User: The target is the plant haloacid dehalogenase-like hydrolase domain-containing protein Sgpp, and the binder is a 91-residue minibinder.

Target: MKTLSMGSKSSSLGRIIAPVEAVLFDVDGTLCDSDPLHFYAFQEMLQEIGFNGGIPIDEEFYIKNIAGKNNADITQKLFPNDVERGANSIDEKEAMFRRFVIEQLKPVSGLCKVKKWVEDHGLKCAAVTNSSRINAELMISMLGLMDFFETIIIGDECEHPKPHP

Starting binder: QLRFDENFKGAFQLIYISPDSIDAVLVSKDGRILGRRRVDTKDFETFEDMMKALEKFLKENGIFFSSSSSSVEFLKKLGELLKKILEALSQ

Predicted complex (target, then binder):
Amino acid sequence: MKTLSMGSKSSSLGRIIAPVEAVLFDVDGTLCDSDPLHFYAFQEMLQEIGFNGGIPIDEEFYIKNIAGKNNADITQKLFPNDVERGANSIDEKEAMFRRFVIEQLKPVSGLCKVKKWVEDHGLKCAAVTNSSRINAELMISMLGLMDFFETIIIGDECEHPKPHP
Amino acid sequence: QLRFDENFKGAFQLIYISPDSIDAVLVSKDGRILGRRRVDTKDFETFEDMMKALEKFLKENGIFFSSSSSSVEFLKKLGELLKKILEALSQ
Repeated sequence: MKTLSMGSKSSSLGRIIAPVEAVLFDVDGTLCDSDPLHFYAFQEMLQEIGFNGGIPIDEEFYIKNIAGKNNADITQKLFPNDVERGANSIDEKEAMFRRFVIEQLKPVSGLCKVKKWVEDHGLKCAAVTNSSRINAELMISMLGLMDFFETIIIGDECEHPKPHP
Repeated sequence: QLRFDENFKGAFQLIYISPDSIDAVLVSKDGRILGRRRVDTKDFETFEDMMKALEKFLKENGIFFSSSSSSVEFLKKLGELLKKILEALSQ
């Protein structure tokens, strides 16, 4: 019988344990290699608007100034004296990212076998991501997985415990 | 509301698959982590190899799946708890 611990050894058979209710898949880095596309989107967008004299940023610049920061911190860092240019650059970067997804995102190897495995085990599945709903739906659509997941769970949408007026 | 075998105290399990790991997490009905097992997967080269590791992990730990249908409402409620669960797993 297994206890409720998911720990090492079980010495019993036939006892009831808590069932698995869902399998949750992260999207970025799990279903597809989308993380580099964020860097490429910033790199191309900044070059197109003439940032740094049109010289593309490199990975070291990206890591130091952009990666892991919120949009306000990024725009303050890159455009300290031009708030409107900063805001426009984020919108353009998001559009560039979606273009790269359309052009470069490919189904992962083994996708058909994953769908079969889920079907064979009767699994209920959800995608989980901190990406925006627009980006998440695009990536999942490009992977051919829109009908595979019961729902798409967006981290920021889950942080609103009350409706707004 | 979560659906469980009548012999459970409302606890359930989630399988969370991320870039570096597969986690099996035992959760109370109010979202508290009761138990956890993790398999490090960062060295797997393909998604298929990662899924084989999941299947082996489930078999070795005697983990089973619910036979009942879950509603979209349940999965959305689960998403609202997910950040707490993932933060607890990071500690």

How does this design sit?

Reply: The structures and binding outcomes here are all computed, with nothing measured experimentally. The binder's first strand pairs, backbone to backbone, with target residues 19 to 26. Its first helix lies against target Val114 and Trp117, and its second reaches target Leu24, Val128 and Cys158. This design is the initial running best, and each variant mutates the current running best and is compared with it.

User: Briefly, what do phenylalanine 8 to glutamate and valine 72 to lysine do to binding?

Reply: They improve it, by prediction. Binder Glu8 gives up the phenylalanine's contacts with target Ile16, Ile17 and Ala18, but binder Arg3 and Phe4 settle onto that loop instead. Binder Lys72 now rests against target Glu150, where its positive charge plausibly suits better than valine. Both mutations carry forward.

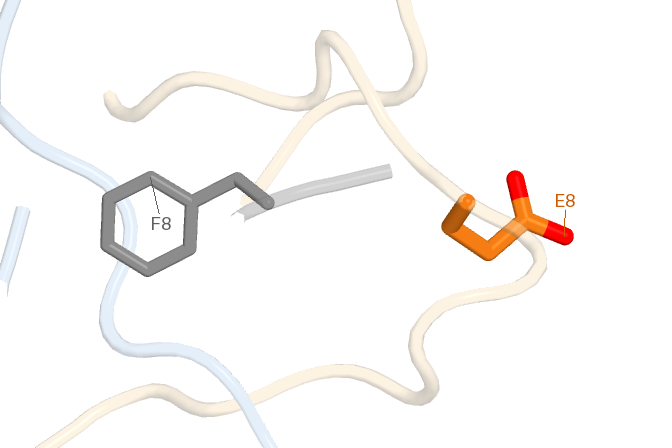
Phenylalanine 8 to glutamate, with the old binder overlaid on the new pose, the old side chain gray and the new one orange; target residues, blue in close-ups, are too distant to appear. Dashes in these pictures mark polar contacts in a single prediction; some don't hold up in repeat predictions, and the text doesn't count them.

User: Quick check on leucine 2 to glutamate, isoleucine 17 to tyrosine and leucine 82 to phenylalanine: gain, loss or wash?

Reply: A predicted loss. Binder Tyr17 keeps the strand pairing but trades target Val23 for Thr30 and Val114, and the pose moves, perhaps to accommodate the ring. Binder Phe82 swaps target Cys158 for Val128, while Glu2 makes no lasting contact.

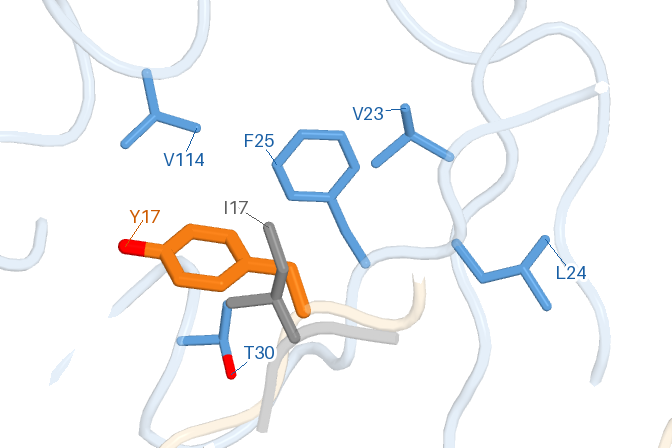
Isoleucine 17 to tyrosine, with target Val23, Phe25, Thr30 and Val114.

User: What's the verdict on leucine 2 to alanine, aspartate 20 to glycine and leucine 26 to isoleucine?

Reply: Indifferent, with no real change in predicted binding, so the running best stays. Binder positions 2 and 20 hardly engage the target. Binder Ile26 picks up target Ile16, while Arg3 and Phe4 let go of that loop.

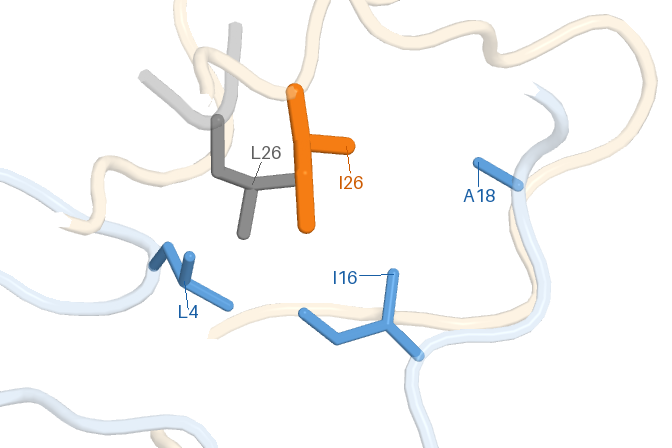
Leucine 26 to isoleucine, with target Leu4, Ile16 and Ala18.

User: Are leucine 14 to isoleucine, glutamate 87 to lysine and leucine 89 to isoleucine likely to hurt the interaction?

Reply: Yes, they are predicted to hurt it. Binder position 14 moves from target Ala22 to Leu24 as the pose shifts, and positions 87 and 89 have no stable contact before or after. The contacts leave this loss largely unexplained.

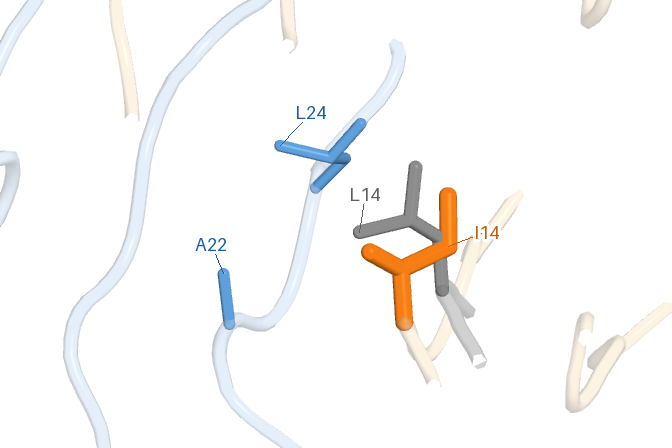
Leucine 14 to isoleucine, with target Ala22 and Leu24.

User: Does the variant with phenylalanine 47 to tryptophan and leucine 82 to lysine outperform the running best?

Reply: Yes, it is predicted to. Binder Trp47 stays among target Phe25, Thr30, Val108 and Val114, trades Leu31 for Ser109 and Leu111, and adds a hydrogen bond to the Thr30 backbone. Tryptophan offers a broader ring and an NH donor that phenylalanine lacks, which may suit this pocket. Binder Lys82 keeps target Cys158 but loses Ile153. Both mutations carry forward.

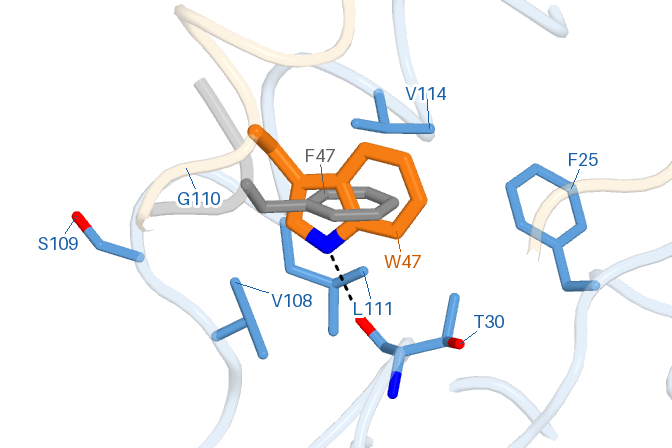
Phenylalanine 47 to tryptophan, with target Phe25, Thr30, Val108, Leu111 and Val114.

User: Briefly, how do phenylalanine 12 to alanine, tryptophan 47 to phenylalanine and phenylalanine 64 to tyrosine affect binding?

Reply: They impair it in the prediction. Binder Phe47 loses target Phe25 and the hydrogen bonds to Thr30 and Ser109, the likeliest cause. Binder Ala12 still touches target Glu21, and Tyr64 adds a hydrogen bond to the target's Ile17 backbone, apparently too little to compensate.

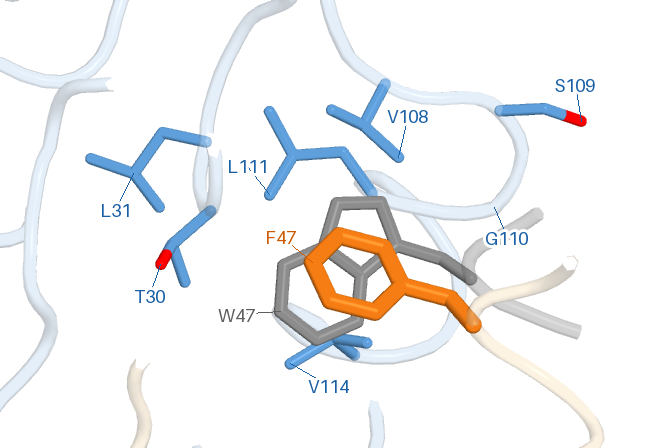
Tryptophan 47 to phenylalanine, with target Thr30, Val108, Leu111 and Val114.

User: Proline 19 to serine, methionine 51 to leucine and lysine 83 to aspartate: gain, loss or wash?

Reply: A computed gain. Binder Ser19 gives up target Asp26 but hydrogen-bonds through its backbone to Thr30, possibly because it has the backbone NH that proline lacks. Binder Leu51 adds target Lys113 to the methionine's contacts with Val114 and Trp117, and Asp83 newly reaches target Cys158. Any of these could contribute, and all carry forward.

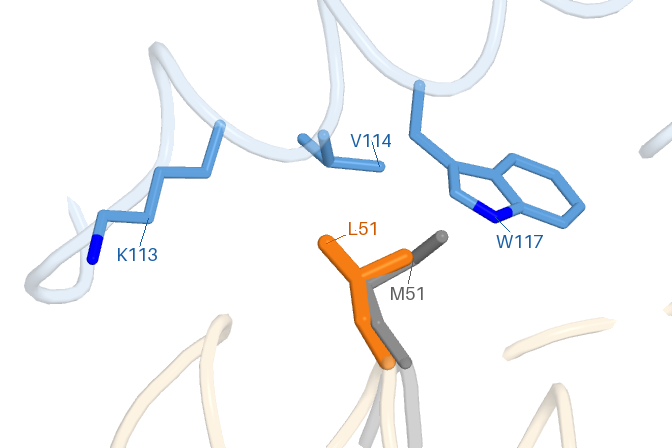
Methionine 51 to leucine, with target Lys113, Val114 and Trp117.

User: What's the verdict on phenylalanine 12 to tyrosine, leucine 51 to tyrosine and phenylalanine 65 to tyrosine?

Reply: Unfavorable, with weaker predicted binding. Binder Tyr12 and Tyr65 keep their partners, but Tyr51 holds only target Trp117, losing Lys113 and Val114. The pose shifts, and binder Gln13 loses its hydrogen bonds to target Ala18 and Pro19. A ring may be too bulky at position 51.

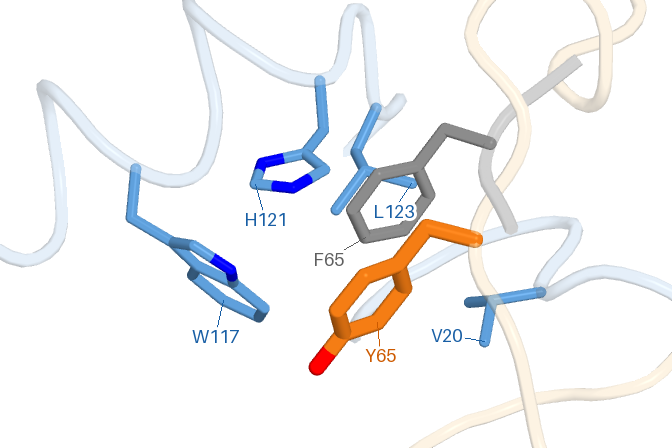
Phenylalanine 65 to tyrosine, with target Val20, Trp117, His121 and Leu123.

User: Are glutamine 13 to lysine and serine 19 to alanine likely to hurt?

Reply: Yes, weaker binding is expected. Binder Lys13 loses the glutamine's hydrogen bonds to target Ala18 and Pro19, suggesting that a neutral amide suits this end of the strand better. Binder Ala19 keeps its backbone bond to target Thr30 but no longer touches Gly29.

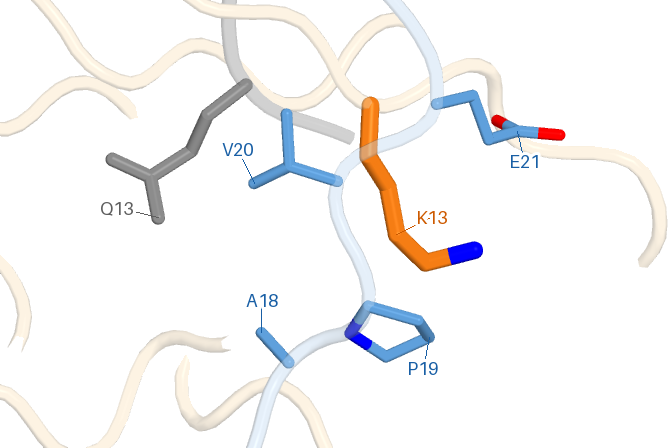
Glutamine 13 to lysine, with target Ala18, Pro19, Val20 and Glu21.

User: Does the variant with valine 25 to leucine and glutamate 55 to asparagine beat the running best?

Reply: No, it is predicted to be on par, and is not kept. Binder position 25 stays off the interface, and Asn55 hydrogen-bonds to target Trp117 as the glutamate does, so that bond seems not to need a charge.

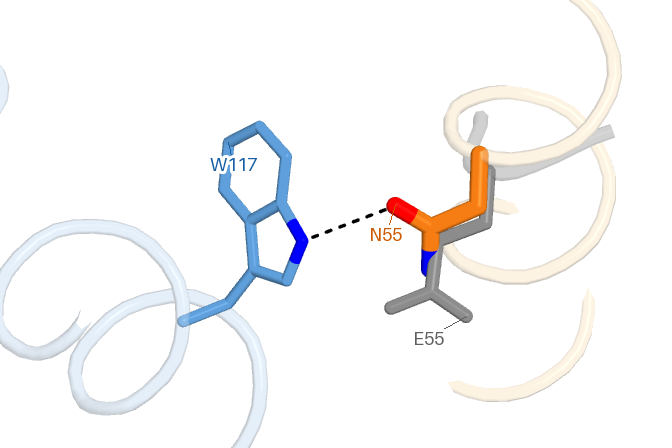
Glutamate 55 to asparagine, with target Trp117.

User: Briefly, what do threonine 46 to asparagine, phenylalanine 64 to lysine and leucine 86 to phenylalanine do to binding?

Reply: They improve modelled binding. Binder Phe86 keeps the leucine's contacts with target Ile153 and Cys158 and extends to Val128, Gly155 and His160, so the ring probably covers this patch more fully. Binder Leu89 also reaches target Val128. Binder Asn46 stays on target Ser109, while Lys64 leaves target Ile17 and only grazes Val20. All three mutations carry forward.

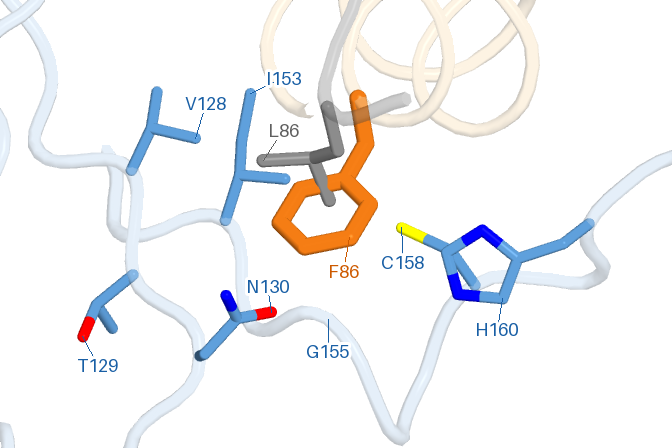
Leucine 86 to phenylalanine, with target Val128, Ile153, Gly155, Cys158 and His160.

User: Quick check on phenylalanine 4 to leucine, leucine 26 to histidine and isoleucine 63 to leucine: gain, loss or wash?

Reply: A predicted wash, so the running best stands. Binder positions 4 and 26 are marginal to the interface either way. Binder Leu63 sits more closely on target Val20, while Gln13 loses its hydrogen bond to target Ala18, and these small changes may cancel.

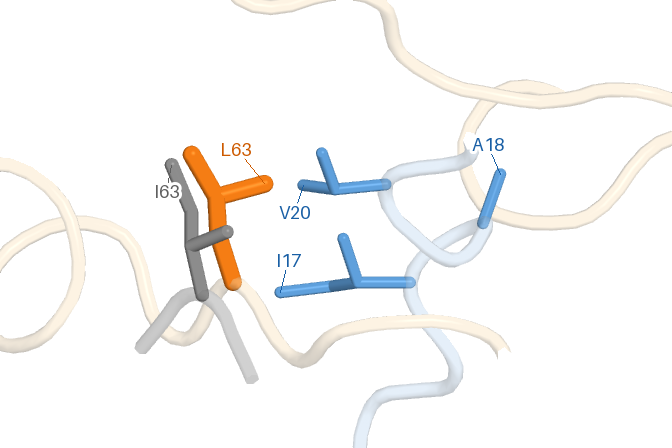
Isoleucine 63 to leucine, with target Ile17, Ala18 and Val20.

User: What's the verdict on alanine 11 to aspartate and leucine 51 to tyrosine?

Reply: Unfavorable, as predicted binding weakens. Binder Asp11 only brushes the target, like the alanine. Binder Tyr51 keeps the leucine's partners this time, but neighboring Glu48 stops packing against target Lys113, and binder Lys77 loses its salt bridge to target Glu21. Crowding at position 51 is possible, though the contacts don't establish it.

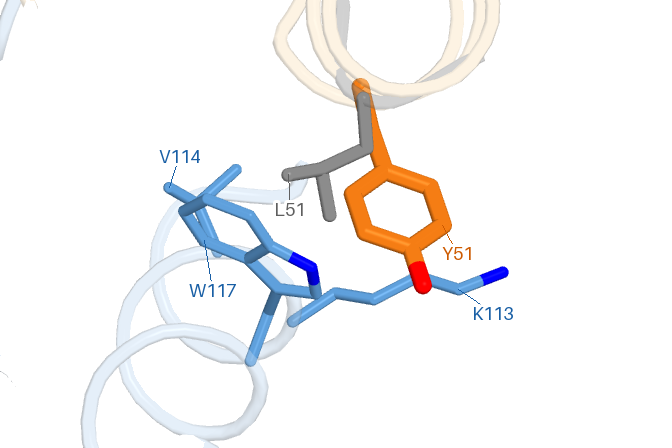
Leucine 51 to tyrosine, with target Lys113, Val114 and Trp117.

User: Are tryptophan 47 to phenylalanine and phenylalanine 86 to leucine likely to hurt?

Reply: Yes, the prediction is that they do. Binder Phe47 again lacks target Phe25 and the Thr30 hydrogen bond, and Leu86 retreats from target Val128, Gly155 and His160. This fits both larger rings being useful, without separating their contributions.

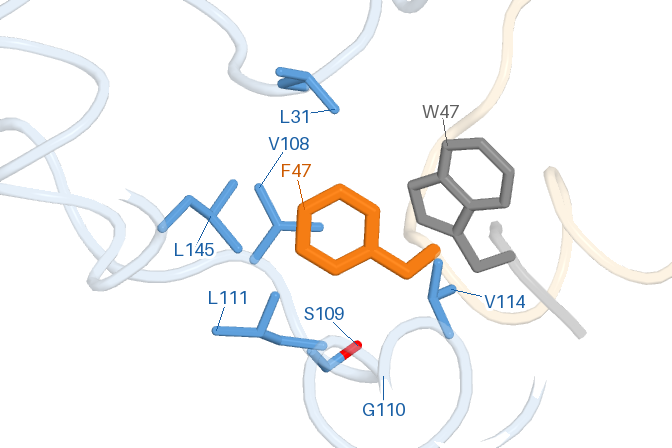
Tryptophan 47 to phenylalanine, with target Leu31, Val108, Leu111 and Val114.

User: Does the variant with leucine 2 to serine, serine 18 to glutamate and leucine 51 to tryptophan outperform the running best?

Reply: No, it is predicted to underperform. Binder Glu18 puts a negative charge beside target Asp26, which likely repels it. Binder Trp51 loses target Lys113 and Val114, and nearby Glu55 loses its hydrogen bond to target Trp117, again suggesting too much bulk. Binder position 2 remains off the target.

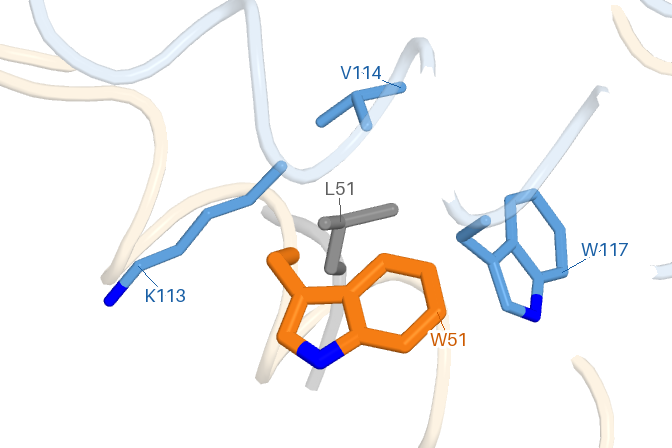
Leucine 51 to tryptophan, with target Lys113, Val114 and Trp117.

User: Briefly, how do leucine 14 to isoleucine, phenylalanine 74 to glutamine and leucine 78 to phenylalanine affect binding?

Reply: They impair predicted binding. Binder Phe74 lies across target Glu21, Ala22, Lys124 and Glu150, whereas glutamine only skims Glu21. Binder Phe78 leaves target Ile153 for Ala22, and Ile14 stays on target Leu24. The pose shifts and binder Ser69 and Ser71 lose their hydrogen bonds to the target, so the start of the second helix seems to be unseated.

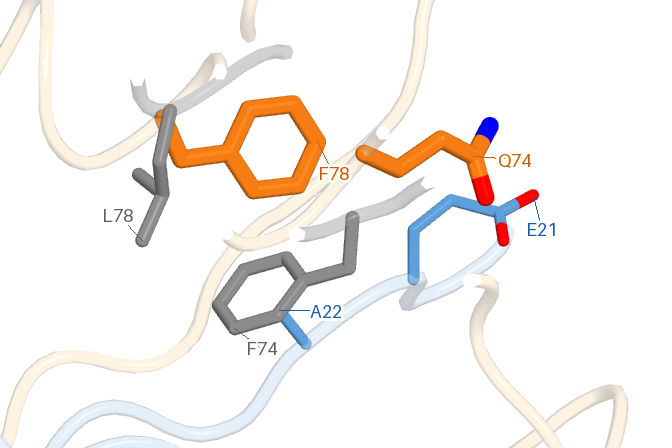
Leucine 78 to phenylalanine and phenylalanine 74 to glutamine, with the old binder overlaid on the new pose, beside target Glu21 and Ala22.

User: Aspartate 5 to valine, tryptophan 47 to glutamine and leucine 58 to tryptophan: gain, loss or wash?

Reply: A modelled loss. Binder Gln47 has only faint contact with target Thr30 and Val114, and is probably too small and polar for the largely hydrophobic pocket. Binder Val5 gains a firmer contact with target Arg15, and Trp58 stays on target Trp117, but they don't make up the difference.

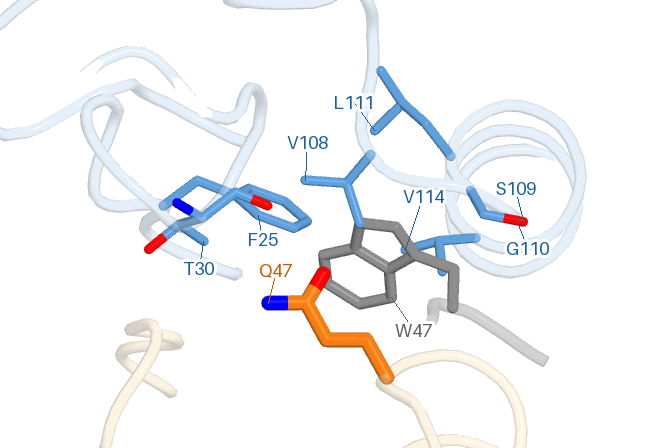
Tryptophan 47 to glutamine, with target Phe25, Thr30, Val108 and Val114.

User: What's the verdict on aspartate 5 to tyrosine and serine 19 to histidine?

Reply: Indifferent, with predicted binding about the same. Binder Tyr5 only grazes the target. Binder His19 loses target Gly29 but keeps the backbone bond to Thr30, just as alanine does. That hints that glutamine 13 to lysine is the costlier mutation in the earlier pair.

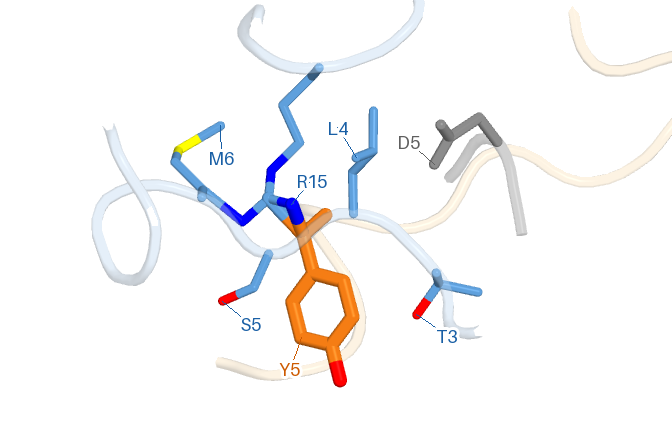
Aspartate 5 to tyrosine, with target Leu4 and Arg15.

User: Which design is best overall?

Reply: It is the variant that adds Asn46, Lys64 and Phe86 to the binder, retaining Glu8, Ser19, Trp47, Leu51, Lys72, Lys82 and Asp83. Its predicted binding is far better than the starting design's, and its interface is modelled with confidence.

Final binder: QLRFDENEKGAFQLIYISSDSIDAVLVSKDGRILGRRRVDTKDFENWEDMLKALEKFLKENGIKFSSSSSSKEFLKKLGELKDKIFEALSQ

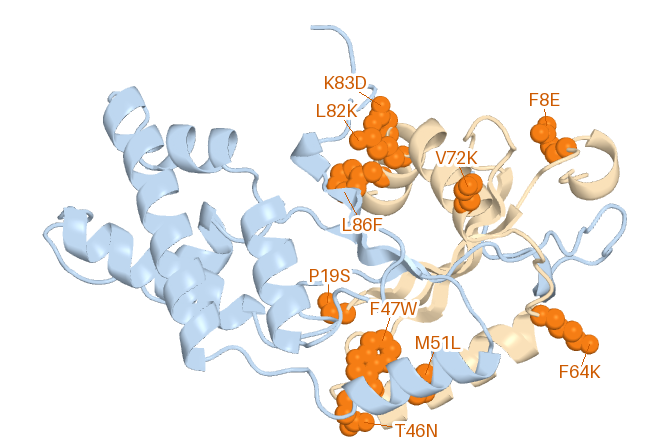
The final complex, with the target pale blue, the binder pale orange and side chains that differ from the start as orange spheres.

User: So what does this target want from a binder?

Reply: The predictions favor a binder strand paired with target residues 19 to 26, with glutamine at binder position 13, isoleucine at 17, a small neutral residue at 18 and a free backbone NH at 19. On the first helix, they favor tryptophan at 47 for the pocket around target Phe25 and Thr30, leucine at 51 against target Val114 and Trp117, and a hydrogen-bond acceptor at 55. On the second, they favor phenylalanine at 74 near target Glu21 and at 86 over target Val128 and Ile153.

They disfavor aromatic rings at binder position 51, tyrosine at 17, lysine at 13, a negative charge beside target Asp26, and smaller side chains at 47, 74 or 86. Binder positions 2, 4, 5 and 26 appear to matter little. Every variant combines mutations, so each of these preferences is an inference.